User: How can a nanobody grip a mostly helical surface where alanine-rich patches, with little to hydrogen-bond to, lie among charged side chains? The target is a bacterial acetyltransferase.

Target sequence: MKREPNEIEPHEIAEAVRQACIAAALAAYEDAGMNGLCHEGRWECSVDAMRALNVGAIVEQIENKRTSN

Starting nanobody: QVQLQESGGGLVQAGGSLRLSCAASGNVLFIISAGWYRQAPGKERELVASIISPRFINYADSVKGRFTISRDNAKNTVYLQMNSLKPEDTAVYYCAALVVTLVDTDGFEYKASTYWGQGTQVTVSS

Here is the predicted structure of the unmutated complex.
Amino acid sequence: MKREPNEIEPHEIAEAVRQACIAAALAAYEDAGMNGLCHEGRWECSVDAMRALNVGAIVEQIENKRTSN
Amino acid sequence: QVQLQESGGGLVQAGGSLRLSCAASGNVLFIISAGWYRQAPGKERELVASIISPRFINYADSVKGRFTISRDNAKNTVYLQMNSLKPEDTAVYYCAALVVTLVDTDGFEYKASTYWGQGTQVTVSS
Repeated sequence: MKREPNEIEPHEIAEAVRQACIAAALAAYEDAGMNGLCHEGRWECSVDAMRALNVGAIVEQIENKRTSN
Repeated sequence: QVQLQESGGGLVQAGGSLRLSCAASGNVLFIISAGWYRQAPGKERELVASIISPRFINYADSVKGRFTISRDNAKNTVYLQMNSLKPEDTAVYYCAALVVTLVDTDGFEYKASTYWGQGTQVTVSS
């Protein structure tokens, strides 16, 4: 598949998604703990946060950063 | 950067219903968790309802069975359906949310922070 001008490299997208998943999971885990959930419940919240992650928004953020600055 | 805006408040007679909305705008990647709080004149702000995920929802005892919290992740919006309203539900209602945003640094770092709305008045007449 041919890439468009200003197309983002696949590795950039992969790394951004990886970092976003880590941030979401850690934040959800800690938040659930502050709400009194046991370890299993905290894990479930972390996984749910990763499932709910808006990958489209991540791609858009990368595109905007690359084209505006 | 991120703003939470409540809407749907107003004046309603006892026994009535209202639906509050809390829309997150700005550089929002997604909402981790959210809650509704209320503060009546002369009282401390108290938690009304919170949602971490569809399976982990909490309600204050005083509203359990009457209020329902929900969220629409596609719209970055949190809702509070308030049924069977009572005069003691009269308060300013605030939305709070733990939101993931992009930190503008090399390497695309993300951060979670808590944001609050400005509040919406709910008044229940007898």

Advisor: In principle, it needs nonpolar side chains over the alanines and polar partners for the charges. All structures and outcomes here come from computation, not experiment. Numbering is sequential along each chain, with no antibody scheme. Each design makes replacements in the binder and is compared with the template, the best design so far.

User: Is the design with p.Ser33Tyr, p.Leu102Asn and p.Tyr110Ile a stronger binder?

Advisor: No, it is predicted to be weaker. In the template, Ser33 hydrogen-bonds to target Asp31, while Leu102 and Tyr110 both engage target Gln61. The variant has no reliable pose, so no single replacement can be blamed.

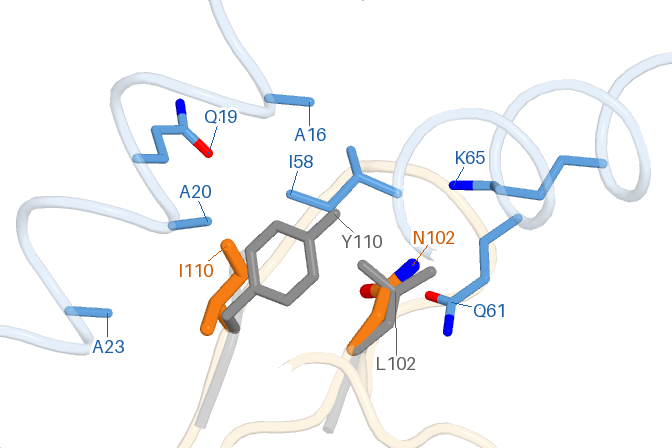
Binder p.Tyr110Ile and p.Leu102Asn near target Gln19, Ala20 and Gln61, with old side chains gray, new ones orange and target residues blue. Here and below, any dashes link polar atoms that lie close in one sampled model; the text follows the consensus of the predictions, so the two can differ.

User: Are p.Ile32Ser, p.Leu102Ala and p.Phe108Tyr together harmful or helpful?

Advisor: Harmful, in the prediction. Ile32 normally covers target Ala24, Ala27 and Ala28, and Phe108 meets target Ile62 and Lys65. Shrinking two nonpolar side chains may cost packing, but the new pose is too uncertain to tell.

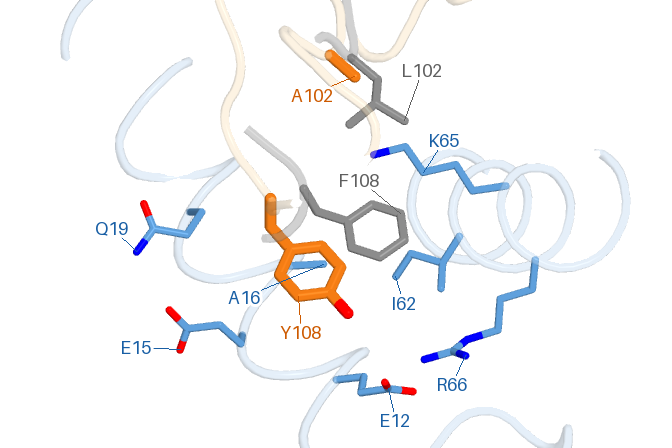
Binder p.Phe108Tyr and p.Leu102Ala near target Ile62 and Lys65.

User: What would you expect from p.Ile32Asn, p.Phe56Tyr and p.Phe108Tyr?

Advisor: Probably no change in binding, so the template stays. Asn32 keeps only Ala28 of those three alanines, Tyr56 adds a hydrogen bond to target Glu44, and Tyr108 lies against target Glu12, Ala16 and Ile62. Gains and losses may cancel.

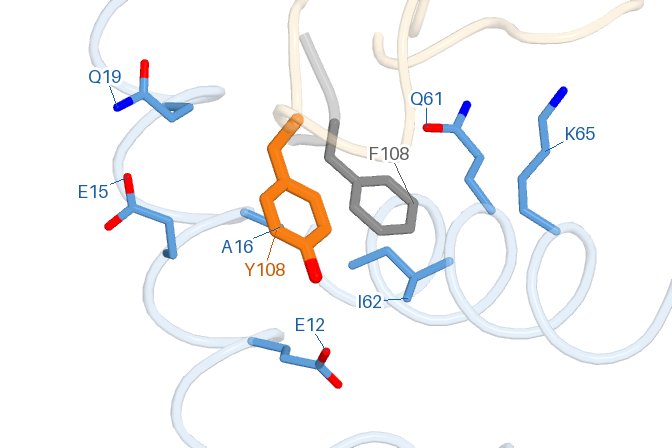
Binder p.Phe108Tyr near target Glu12, Ala16 and Ile62.

User: Does p.Phe56Tyr alone give a stronger binder?

Advisor: Yes, it is predicted to, and it becomes the template. This CDR2 ring still rests on target Leu37, Gly41 and Cys45, and its new hydroxyl reaches Glu44. Tyrosine seems to suit a nonpolar patch bordered by an acid.

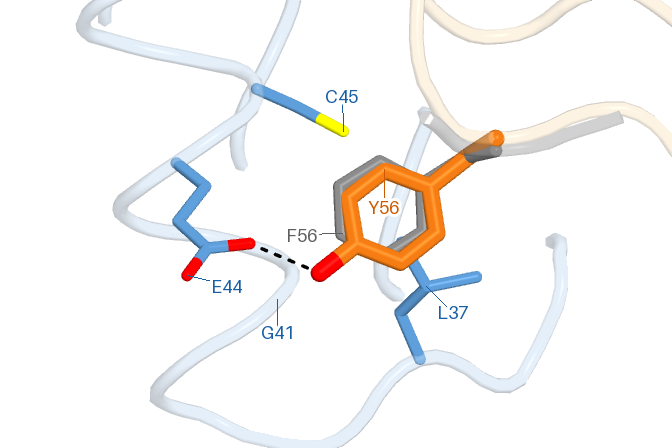
Binder p.Phe56Tyr with target Leu37, Gly41, Glu44 and Cys45.

User: Does p.Tyr110Trp, in CDR3, harm or help the complex?

Advisor: It is expected to harm it. Both rings cover target Ala16, Gln19, Ala20 and Ile58, but tryptophan drops the hydrogen bond to Gln61, the likely cost.

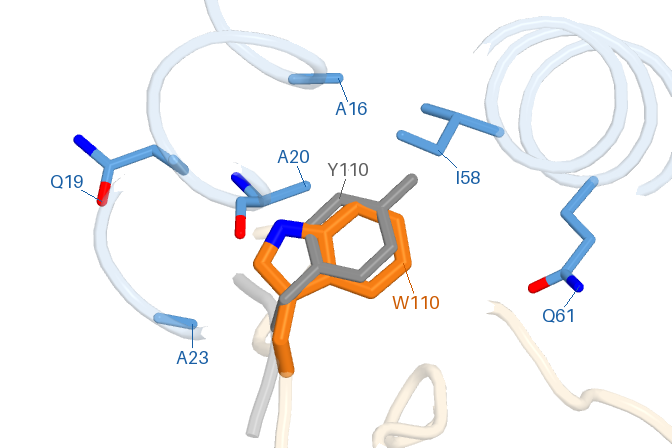
Binder p.Tyr110Trp near target Ala16, Gln19, Ala20, Ile58 and Gln61.

User: What should p.Phe108Gly do to binding?

Advisor: Probably weaken it. In this template, Phe108 sits against target Glu12, Ala16 and Ile62, whereas glycine only grazes Gln19. Binder Tyr110 also loses its bond to target Gln61, so the ring may steady the loop as well.

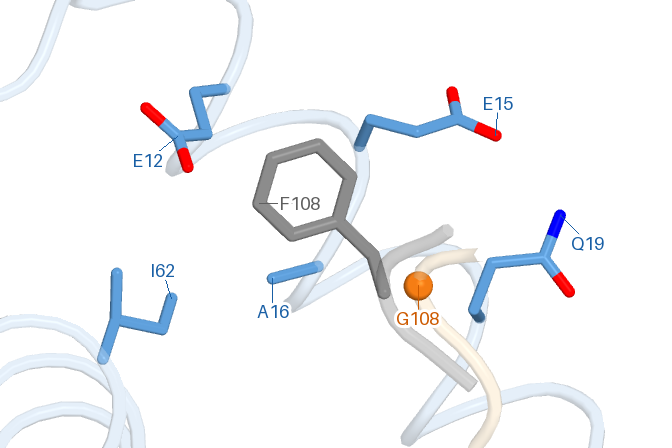
Binder p.Phe108Gly near target Glu12, Ala16, Gln19 and Ile62.

User: Is the p.Phe30Leu variant a stronger binder?

Advisor: Yes, far stronger by prediction, and it is the new template. This CDR1 side chain gives up target Ala24 but keeps Ala49, Ala52 and Leu53. Backbone hydrogen bonds appear from binder Val28 to target Gln61, and from binder Val103 and Gly107 to target Lys65. The smaller leucine may let the loops settle better.

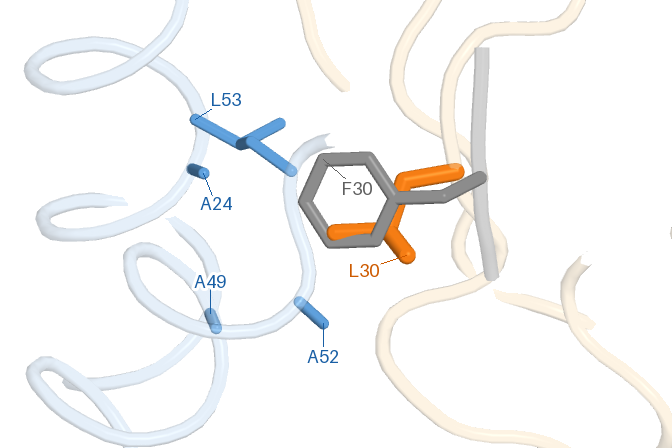
Binder p.Phe30Leu with target Ala24, Ala49, Ala52 and Leu53.

User: Is p.Thr105Ala harmful or helpful?

Advisor: Neither, as modelled, so the template stands. The residue's backbone hydrogen bond moves from target Lys65 to Arg66, and binder Asp106 gains a salt bridge to that arginine, but Val103 and Gly107 release Lys65. The loop apparently trades one hold for another.

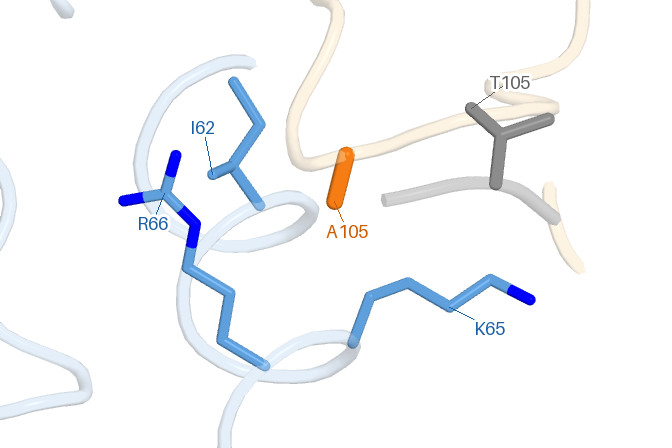
Binder p.Thr105Ala near target Ile62, Lys65 and Arg66, with the old binder laid onto the new pose.

User: What do you expect from p.Phe108Tyr by itself?

Advisor: Probably nothing for affinity, and it is not kept. The ring stays against target Glu12 and Ile62 and adds hydrogen bonds to Glu12 and Arg66. The contacts leave the lack of benefit unexplained.

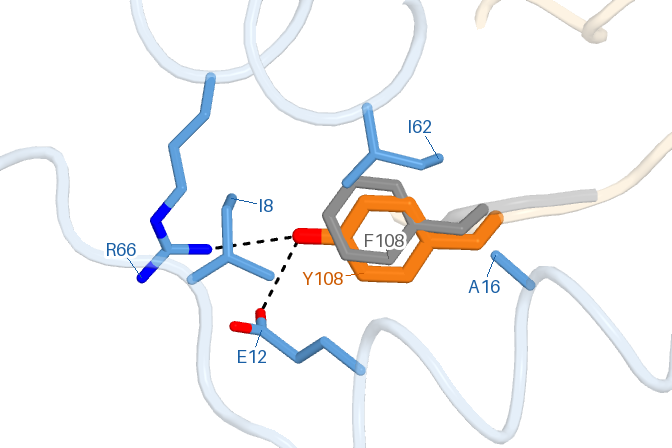
Binder p.Phe108Tyr near target Glu12, Ala16, Ile62 and Arg66.

User: Does p.Ser33Asp make a stronger binder?

Advisor: No, a weaker one is predicted. Serine's hydrogen bond to target Asp31 gives way to two negative charges side by side. Their repulsion probably outweighs a new bond to target Asn35.

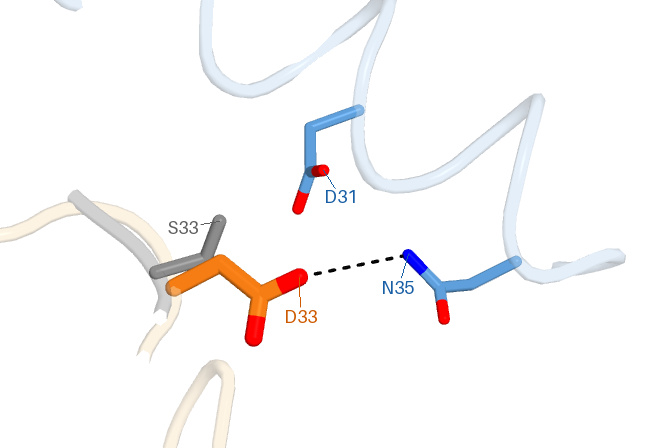
Binder p.Ser33Asp with target Asp31 and Asn35.

User: Do p.Ile52Leu, p.Phe108Tyr and p.Thr114Tyr together harm or help?

Advisor: They are predicted to help, and all three enter the template. Leu52 keeps target Asn35 and exchanges Ala32 for Leu37, while Tyr108 bonds to target Glu12. Where Thr114 has no lasting contact, Tyr114 reaches target Met34 and hydrogen-bonds to Asp31. Binder Ser53 also gains a bond to target Asp48. Since p.Phe108Tyr alone is neutral, the gain probably involves the other two, in unknown shares.

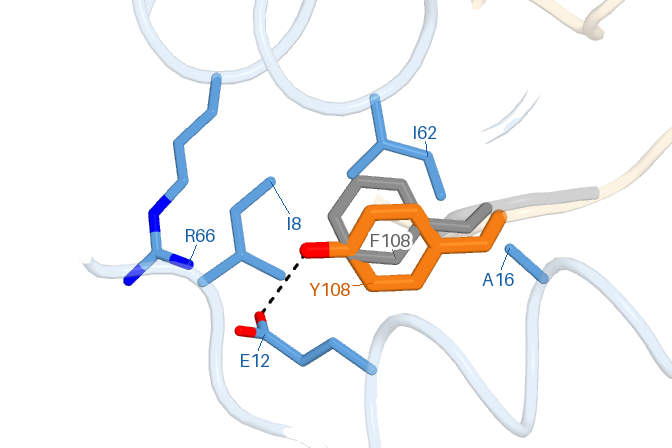
Binder p.Phe108Tyr near target Glu12, Ala16 and Ile62.

User: What effect would you expect from p.Tyr56Gly?

Advisor: Probably weaker binding. Glycine gives up the ring's whole patch, from target Leu37 to Cys45, including the Glu44 bond. Binder Leu52 and Ser53 lose contacts too, suggesting that the tyrosine anchors CDR2.

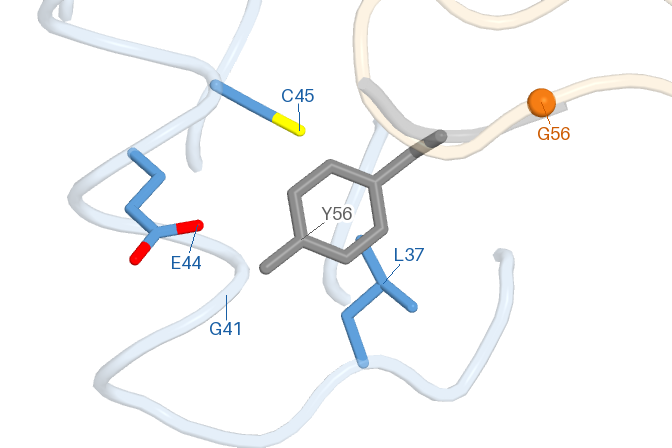
Binder p.Tyr56Gly with target Leu37, Gly41, Glu44 and Cys45.

User: Is the p.Asp106Glu design stronger?

Advisor: No, it is predicted to bind about as well, and the template is unchanged. Either acid merely brushes target Lys65, so extra length seems to offer little.

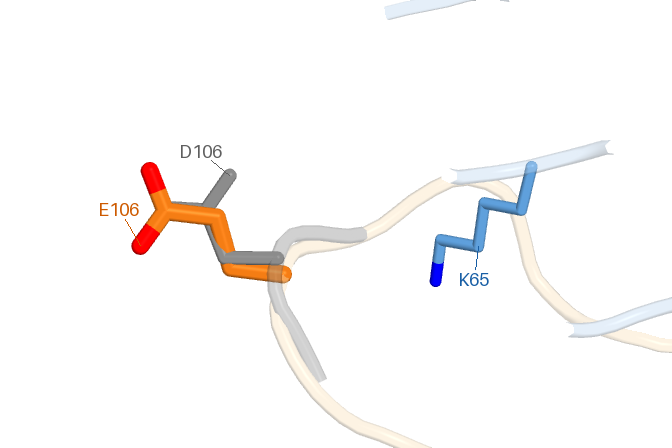
Binder p.Asp106Glu near target Lys65.

User: Are p.Ser33Tyr, p.Ser53Leu and p.Tyr114Phe harmful or helpful as a set?

Advisor: Very harmful, by prediction. The binder adopts a different pose, losing both hydrogen bonds to target Asp31 and Ser53's bond to Asp48. Tyr33 and Phe114 find no stable contact, and the new leucine lands on target Ala49 and Leu53. Lost polar anchors and added bulk could both contribute.

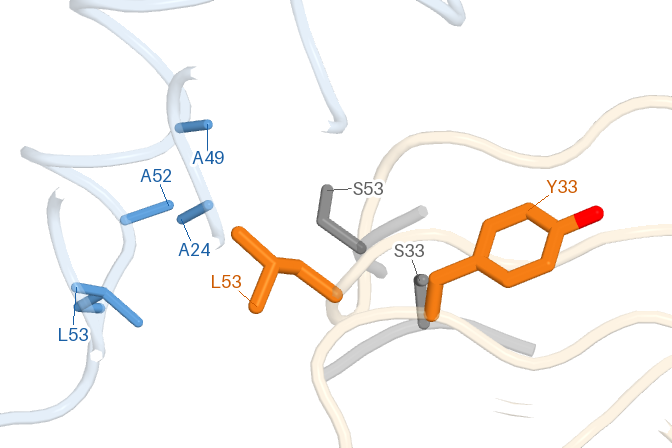
Binder p.Ser53Leu and p.Ser33Tyr near target Ala49, Ala52 and Leu53, with the old binder laid onto the new pose.

User: What, if anything, should p.Val103Ile do?

Advisor: Probably nothing to binding, so it is not adopted. Valine bonds to target Lys65 through its backbone, while isoleucine only skims that residue. The side chain appears to matter little.

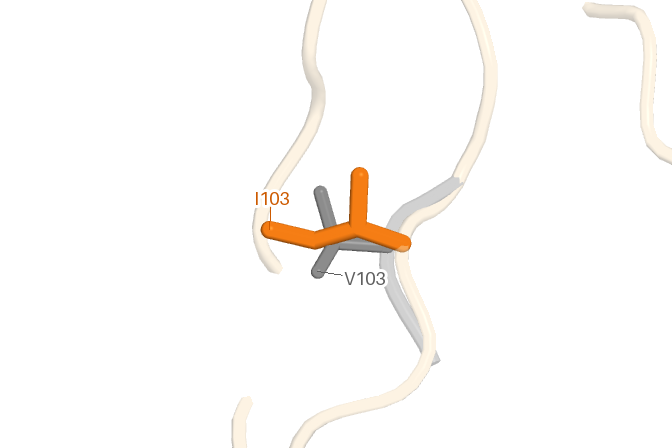
Binder p.Val103Ile, with no target residue close enough to draw.

User: Do p.Leu52Asn, p.Arg55Tyr and p.Tyr56Arg make a stronger binder?

Advisor: No, the prediction is weaker binding. Asn52 leaves target Leu37, and Tyr55 forfeits arginine's salt bridges to target Glu44 and Asp48. Arg56 pairs with Glu44 but no longer covers Gly41 or Cys45, and binder Ser53 loses its contacts. One new salt bridge apparently cannot offset all that.

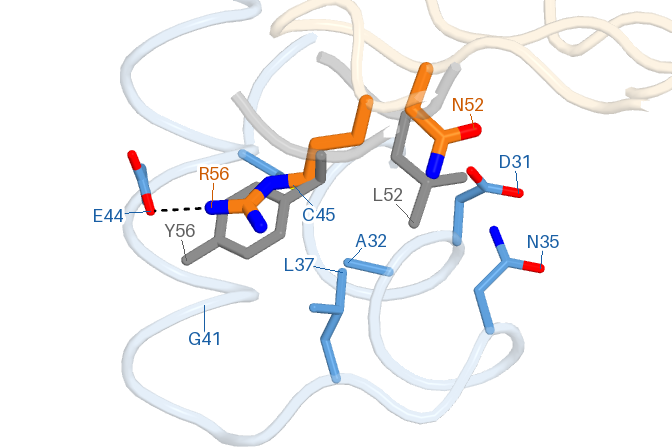
Binder p.Tyr56Arg and p.Leu52Asn near target Asn35, Leu37, Glu44 and Cys45.

User: Is p.Ser53Phe harmful or helpful?

Advisor: Harmful, as computed. The ring lies on target Asp48, Ala49 and Ala52 but cannot make serine's hydrogen bond to Asp48, and binder Arg55 loses its packing and backbone bond with target Glu44. This position seems to suit a small hydroxyl side chain.

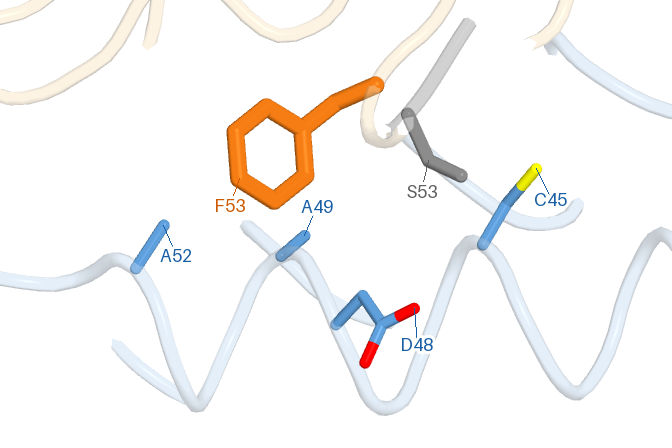
Binder p.Ser53Phe with target Cys45, Asp48, Ala49 and Ala52.

User: Which design is best overall, and what does this target want?

Advisor: The best carries p.Phe30Leu, p.Ile52Leu, p.Phe56Tyr, p.Phe108Tyr and p.Thr114Tyr. It is predicted to bind far better than the start, with a confidently modelled interface.

Final nanobody: QVQLQESGGGLVQAGGSLRLSCAASGNVLLIISAGWYRQAPGKERELVASILSPRYINYADSVKGRFTISRDNAKNTVYLQMNSLKPEDTAVYYCAALVVTLVDTDGYEYKASYYWGQGTQVTVSS

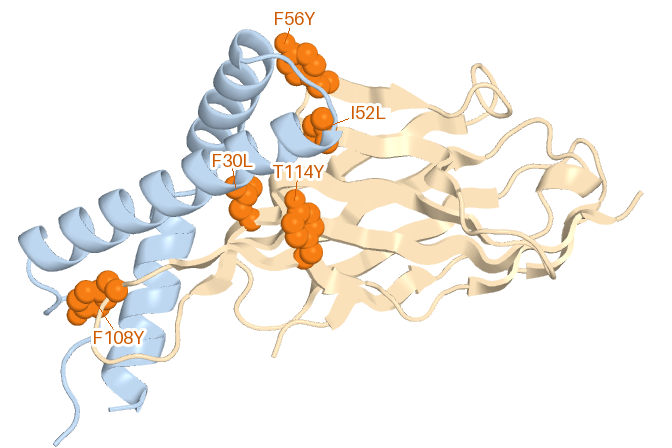
The whole final complex, with the target pale blue, the binder pale orange and side chains that differ from the start as orange spheres.

The predictions favor aliphatic CDR1 side chains over the target's alanines, especially leucine instead of phenylalanine at binder position 30. They favor rings at three binder positions: Tyr56 over target Leu37, Gly41 and Cys45, bonded to Glu44; phenylalanine or tyrosine at 108 against target Ile62; and Tyr110 bonded to target Gln61. Small neutral hydroxyls, binder Ser33 and Ser53, suit target Asp31 and Asp48. Binder Leu52, Arg55 and Tyr114 also fit well, though none is tested alone, while positions 103, 105 and 106 tolerate the modest replacements tried.

The predictions argue against an acid beside target Asp31, bulk in place of either serine, tryptophan at binder position 110, and removing the ring at 56 or 108.